The target is a bacterial ParE-like toxin domain-containing protein.

Target sequence: MHYTTRRFWKCYDDLPPQVQETADQCYELLKADPSHPSLHFKKIGKKYWSVRAGLDYRALGVEVESGISWFWIGTHAEYDKLIGKL

Starting nanobody, numbered sequentially along the chain: QVKLQQSGGGLVQPGGSLRLSCAASESISNIRAMGWYRQAPGNQRELVATIFPRGSKIYADSVKGRFTISRDNAKNTVYLQMNNLEPGDTAVYYCNLVQRDGESGDLDYWGQGTQVTVSS

Structure prediction before any mutation:
Amino acid sequence: MHYTTRRFWKCYDDLPPQVQETADQCYELLKADPSHPSLHFKKIGKKYWSVRAGLDYRALGVEVESGISWFWIGTHAEYDKLIGKL
Amino acid sequence: QVKLQQSGGGLVQPGGSLRLSCAASESISNIRAMGWYRQAPGNQRELVATIFPRGSKIYADSVKGRFTISRDNAKNTVYLQMNNLEPGDTAVYYCNLVQRDGESGDLDYWGQGTQVTVSS
Repeated sequence: MHYTTRRFWKCYDDLPPQVQETADQCYELLKADPSHPSLHFKKIGKKYWSVRAGLDYRALGVEVESGISWFWIGTHAEYDKLIGKL
Repeated sequence: QVKLQQSGGGLVQPGGSLRLSCAASESISNIRAMGWYRQAPGNQRELVATIFPRGSKIYADSVKGRFTISRDNAKNTVYLQMNNLEPGDTAVYYCNLVQRDGESGDLDYWGQGTQVTVSS
């Protein structure tokens, strides 16, 4: 089960419109087929999960009781800084 | 409450064509995606095609080149043109509309389903 937070949507709203559509494509695909190779859906540490939204963007989620709660989306560079602090 | 009314479907021979329609009962703001899923007996529901507000589309590998998704925003309707149908396309087809809810995440609306049968 996949959930999104208010923080996720705030990050999403700051994205260029083309990237927003790429993120929408990835999220629909994630809900339909999480093993699809373009997603690179993978676990980060014990509680976090990531997907790729095109070449330059990433999304992060945290494992919750009934699934994954996606709390952030942004550039690959911001992602690298974020995962370095986890 | 928004309702999705599906039409089309039916029985067709292999190689045949069908067009599915899905009309929303009212205009919906903040649509993130509209699309089609299908479910054959004993299988999980699988994505068939999705169209996005800026016009991009995704298709399942099994239908690429044979199926075309399109929409008519003035009629709040999404279409699935299915060509060169195969017995493996036999399933109940469901229309899906995804609306962004800023406080609750996504709201998914589902059509009632329509049977497509491709007889051997």

All structures here are computed, so every effect on binding is a prediction rather than a measurement.

## Mutant 1

V98A, R100Q and G102D together rank far lower than the starting design. In the start, this CDR3 stretch holds on mainly through R100, which lies against the target's W9 and forms a salt bridge with its D13. The mutant cannot be placed reliably. Removing a positive charge and adding a negative one near D13 may be responsible, but no swap is isolated.

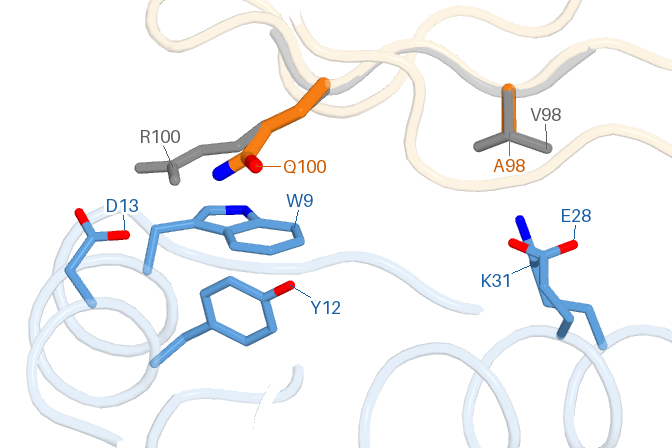
R100Q and V98A laid onto the earlier pose near target W9, Y12, D13, E28 and K31, with old side chains gray, new ones orange and target residues blue. Here and below, any dashes link polar atoms that lie close in one sampled model; only those that persist from model to model count as bonds in the text.

## Mutant 2

With F52G, S56M and I58V in CDR2, the nanobody underperforms in silico. F52 originally rests on the target's E21, D24, Q25 and E28, while S56 hydrogen-bonds to E21 and Q25. Glycine removes the ring and methionine the hydroxyl, but the mutant's position is too uncertain to show which matters.

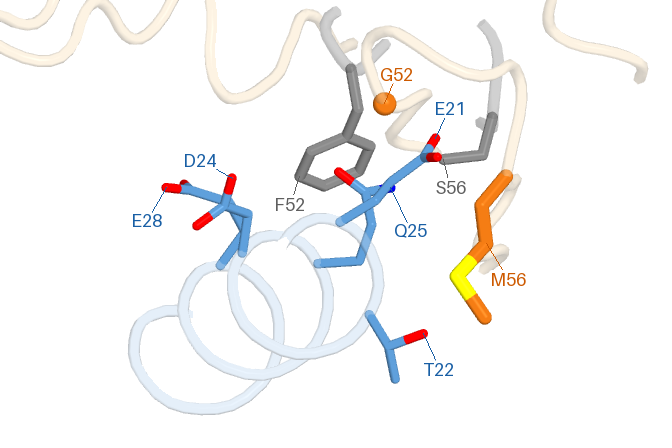
S56M and F52G beside target E21, T22, D24, Q25 and E28.

## Mutant 3

G102R outperforms the start in silico and becomes the incumbent. Glycine has no lasting contact, whereas arginine packs against the target's W9 and pairs with D13, plausibly suiting an aromatic ring beside an acid. Binder R100 trades its D13 bridge for a hydrogen bond to target Y12, and binder R32 leaves W9, loses its D24 bridge and meets Y27.

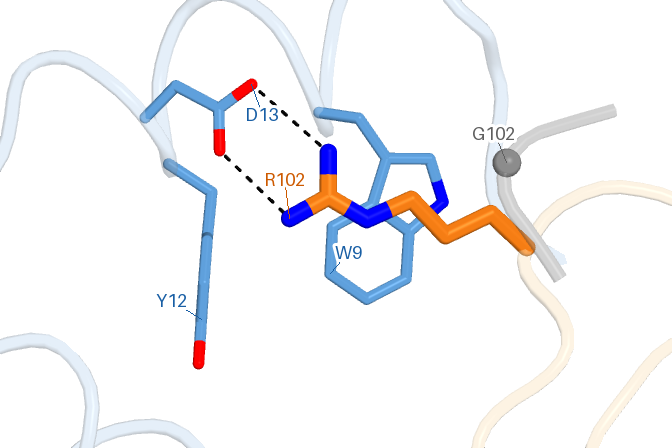
G102R with target W9, Y12 and D13.

## Mutant 4

R102W ranks far below the incumbent, with no dependable binding mode. Tryptophan cannot replace arginine's salt bridge to target D13. Since glycine also lacks that bridge yet gives a workable model, the ring's bulk is probably an added problem.

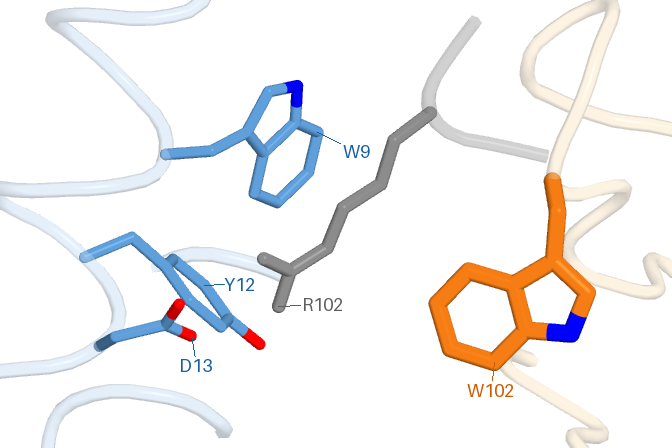
R102W superposed on the earlier pose, by target W9, Y12 and D13.

## Mutant 5

The CDR2 swap I58R underperforms in silico. Both isoleucine and arginine lean on the target's Q25, and the new charge finds no salt bridge. The contacts leave the drop unexplained.

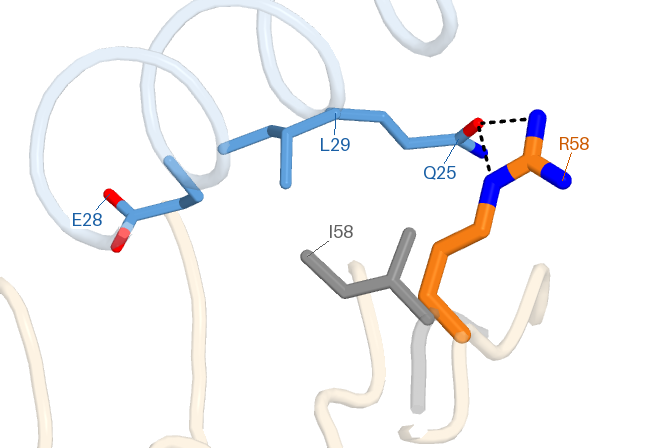
I58R near target Q25, E28 and L29.

## Mutant 6

S56D ranks lower than the incumbent. Serine hydrogen-bonds to the target's E21 and Q25. Aspartate keeps the Q25 bond and adds one to Q18, but loses those to E21 and sets a negative charge beside it. Repulsion likely outweighs the gain.

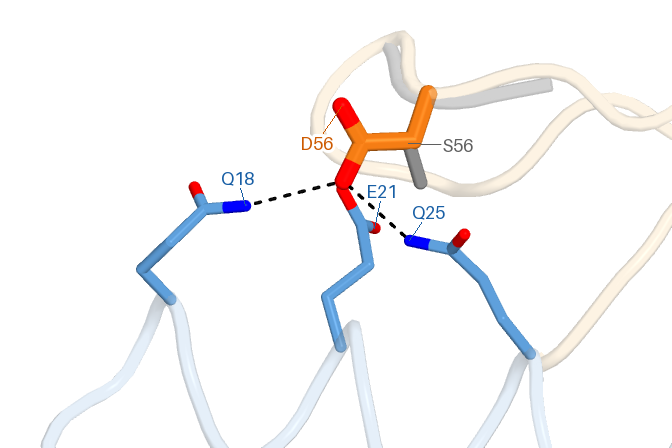
S56D among target Q18, E21 and Q25.

## Mutant 7

Combining R32L, P53R and S104D gives a mutant that ranks higher, and all three carry forward. In CDR1, leucine keeps the packing on target D24, giving up arginine's salt bridge to E28 but also its like-charge approach to K31. In CDR2, proline only grazes target E21, while R53 forms a salt bridge with D24. Position 104 in CDR3 has no stable contact either way. Better placement of positive charge may help, though the credit cannot be divided.

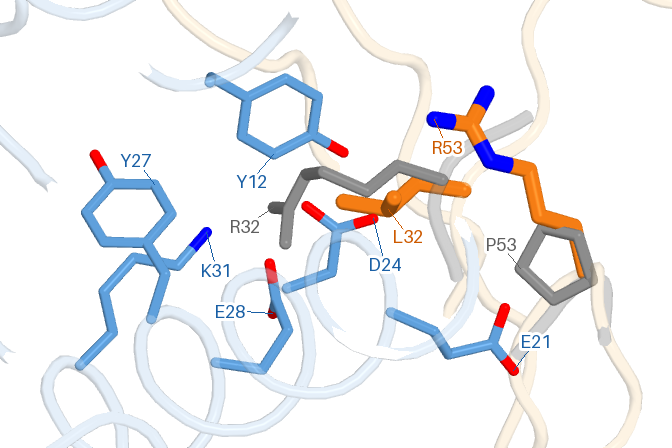
R32L and P53R with target Y12, E21, D24, Y27, E28 and K31.

## Mutant 8

R100I underperforms in silico by a wide margin. In the incumbent, R100 covers the target's W9, hydrogen-bonds to Y12 and bridges to D24. Short, branched and nonpolar, isoleucine can make neither polar contact, which may be why the model settles on no clear arrangement.

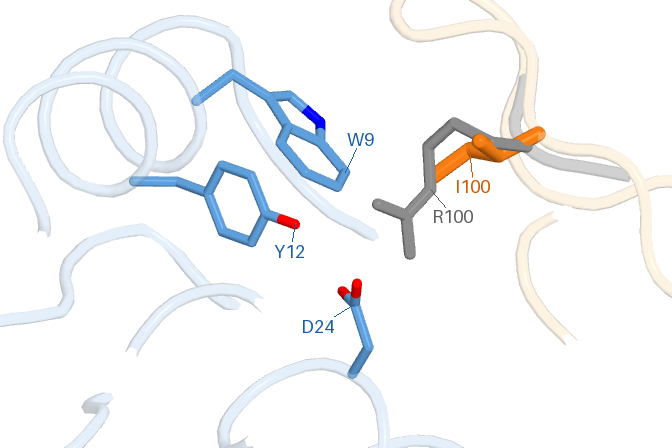
R100I overlaid on the earlier pose, alongside target W9, Y12 and D24.

## Mutant 9

F52V, R54K and R102G jointly rank lower. Valine reaches only the target's D24 and Q25, losing phenylalanine's hold on E21 and E28. Lysine still touches E21 but drops the backbone bond to it and the packing on P17. Glycine forfeits W9 and D13. The pose also shifts, bringing framework Y37 onto target E28 and K31, so no single loss can be blamed.

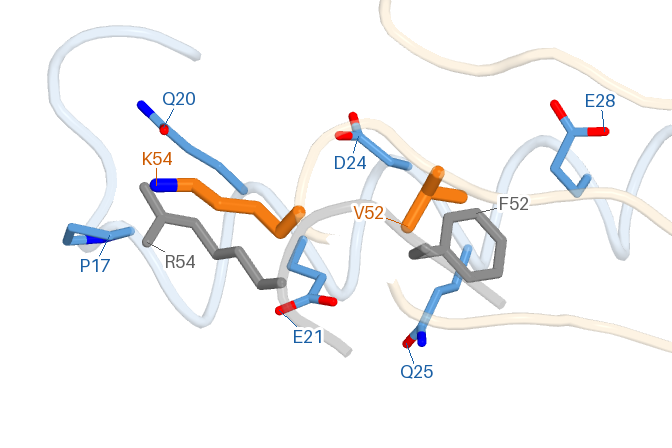
F52V and R54K against target P17, Q20, E21, D24, Q25 and E28.

## Mutant 10

On its own, R54S underperforms the incumbent in silico. Serine hydrogen-bonds to the target's E21 but no longer packs on it or P17. Binder F52 also slips off E21, and G55 and S56 lose their backbone bonds to it. The cost may lie in this wider loosening of CDR2.

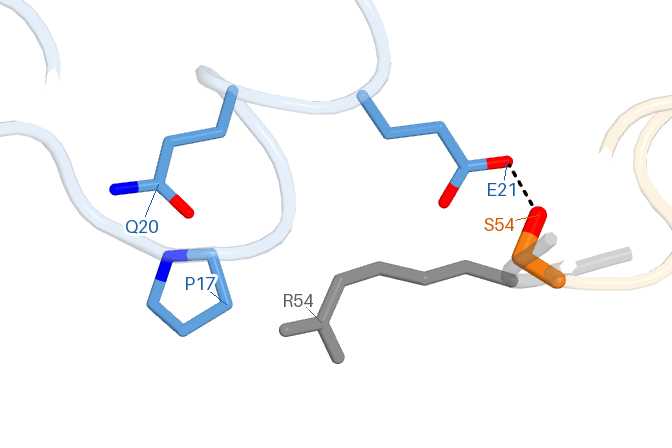
R54S next to target P17, Q20 and E21.

## Mutant 11

The CDR3 swap D106L ranks higher and takes over as incumbent. Aspartate sits close to the like-charged target E28, whereas leucine nestles against T4, W9 and Y27. The swap probably both relieves repulsion and covers a largely aromatic patch. Binder Y37 and T50 gain hydrogen bonds to E28, although G55 and S56 lose their backbone bonds to E21.

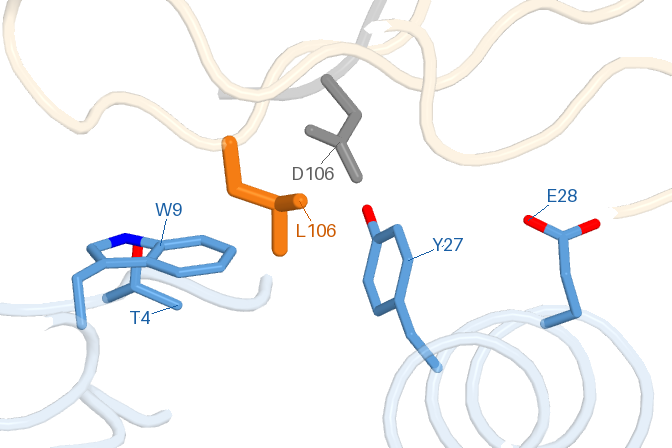
D106L with target T4, W9, Y27 and E28.

## Mutant 12

R54G ranks about level with the incumbent and is not kept. Packing on the target's P17 and E21 disappears, but glycine retains the backbone bond to E21. Binder S56 regains a similar bond as R53 loses one. Backbone bonding may thus matter more than the arginine side chain, although the serine comparison comes from an earlier incumbent.

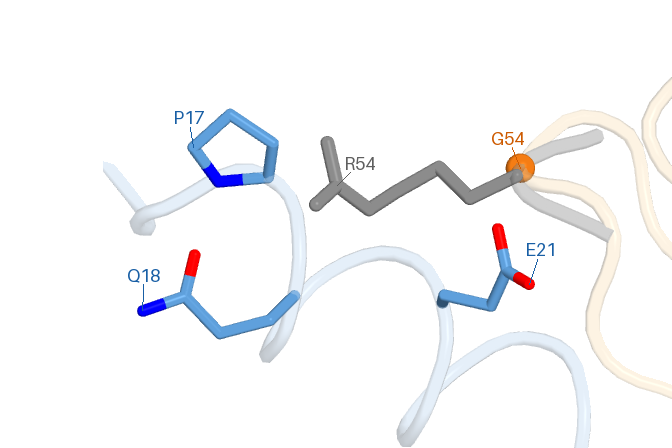
R54G near target P17, Q18 and E21.

## Mutant 13

I58L leaves the ranking essentially unchanged, so isoleucine stays. By now I58 has no consistent target contact. Leucine reaches the target's L29, but this hydrophobic touch brings no clear predicted benefit.

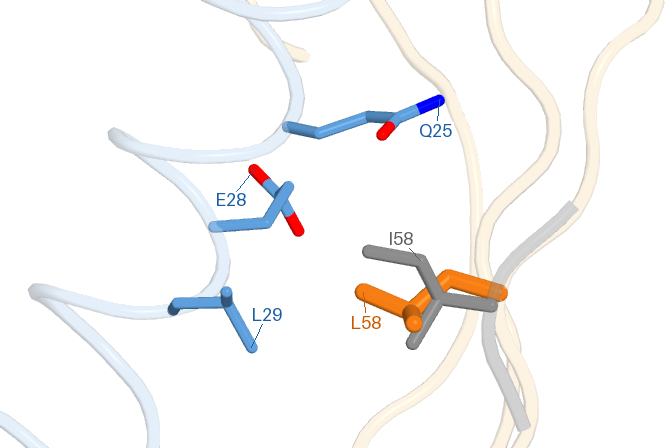
I58L beside target Q25, E28 and L29.

## Mutant 14

With R53W, the design ranks lower. Arginine forms a salt bridge with target D24, a hydrogen bond to Y12 and a backbone bond to E21. Tryptophan maintains no contact at all, suggesting that this site rewards a flexible, charged side chain over aromatic bulk.

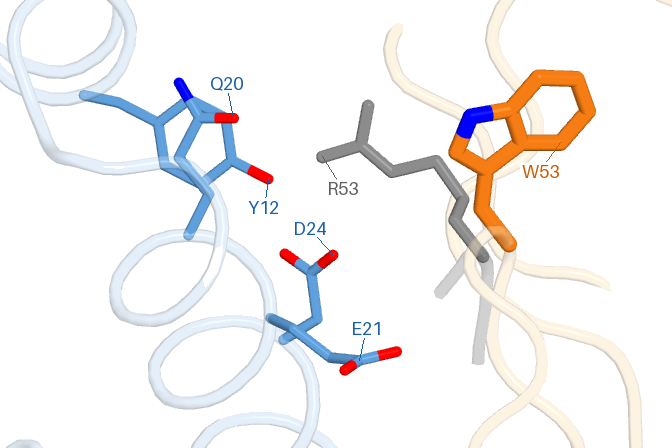
R53W with target Y12, Q20, E21 and D24.

## Mutant 15

S56K, I58L and R100N together underperform heavily in silico, and the modeled placement becomes unreliable. The swaps remove the S56 hydroxyl that bonds to target Q25 and the R100 side chain that engages W9 and D13. I58L is neutral alone, so suspicion falls on the other two. Losing R100 fits the earlier large drops, but S56K may contribute.

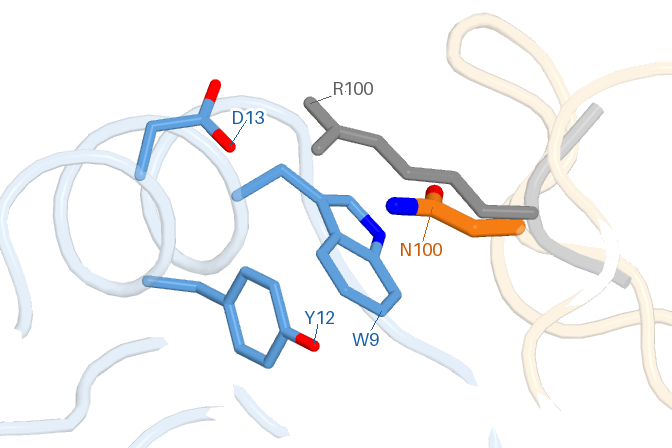
R100N by target W9, Y12 and D13.

## Mutant 16

D101T in CDR3 ranks about the same and is not adopted. Neither aspartate nor threonine holds a contact with the target, consistent with little effect from removing this charge.

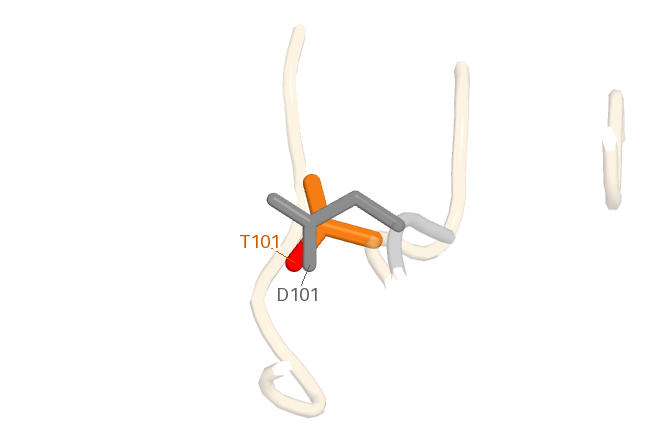
D101T, with no target residue near enough to draw.

## What the target wants

The best design is mutant 11, carrying R32L, P53R, G102R, S104D and D106L. It ranks far higher than the start and has a confidently predicted interface.

Final sequence: QVKLQQSGGGLVQPGGSLRLSCAASESISNILAMGWYRQAPGNQRELVATIFRRGSKIYADSVKGRFTISRDNAKNTVYLQMNNLEPGDTAVYYCNLVQRDREDGLLDYWGQGTQVTVSS

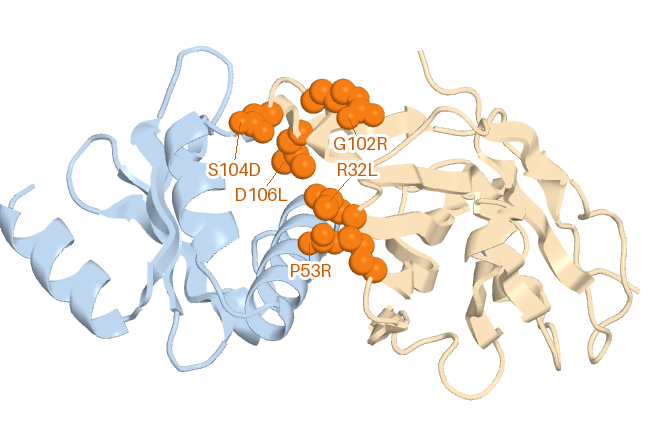
The final complex, with the target pale blue, the binder pale orange and side chains that differ from the start as orange spheres.

The predictions favor a binder that meets this helical face with arginines at its acids and nonpolar side chains at its aromatics. Binder R100 lies on target W9 and pairs with D13, and every mutant replacing it ranks far lower. Binder R53 engages target D24 and Y12, while L106 covers T4, W9 and Y27. Arginine is also favored at 102, although it is not among the final model's main contacts.

In CDR2, the models retain the broad ring of F52 across target E21, D24, Q25 and E28, though it is never swapped alone. They also keep a neutral hydroxyl at 56 for Q25 and backbone bonds to E21. Binder Y37 and T50 hydrogen-bond to target E28, and N96 and D108 engage K31.

The predictions disfavor aspartate at binder positions 56 and 106, next to target acids, as well as tryptophan at 53 or 102, serine at 54 and arginine at 58. Glycine at 54, leucine at 58 and threonine at 101 are tolerated without computed gain.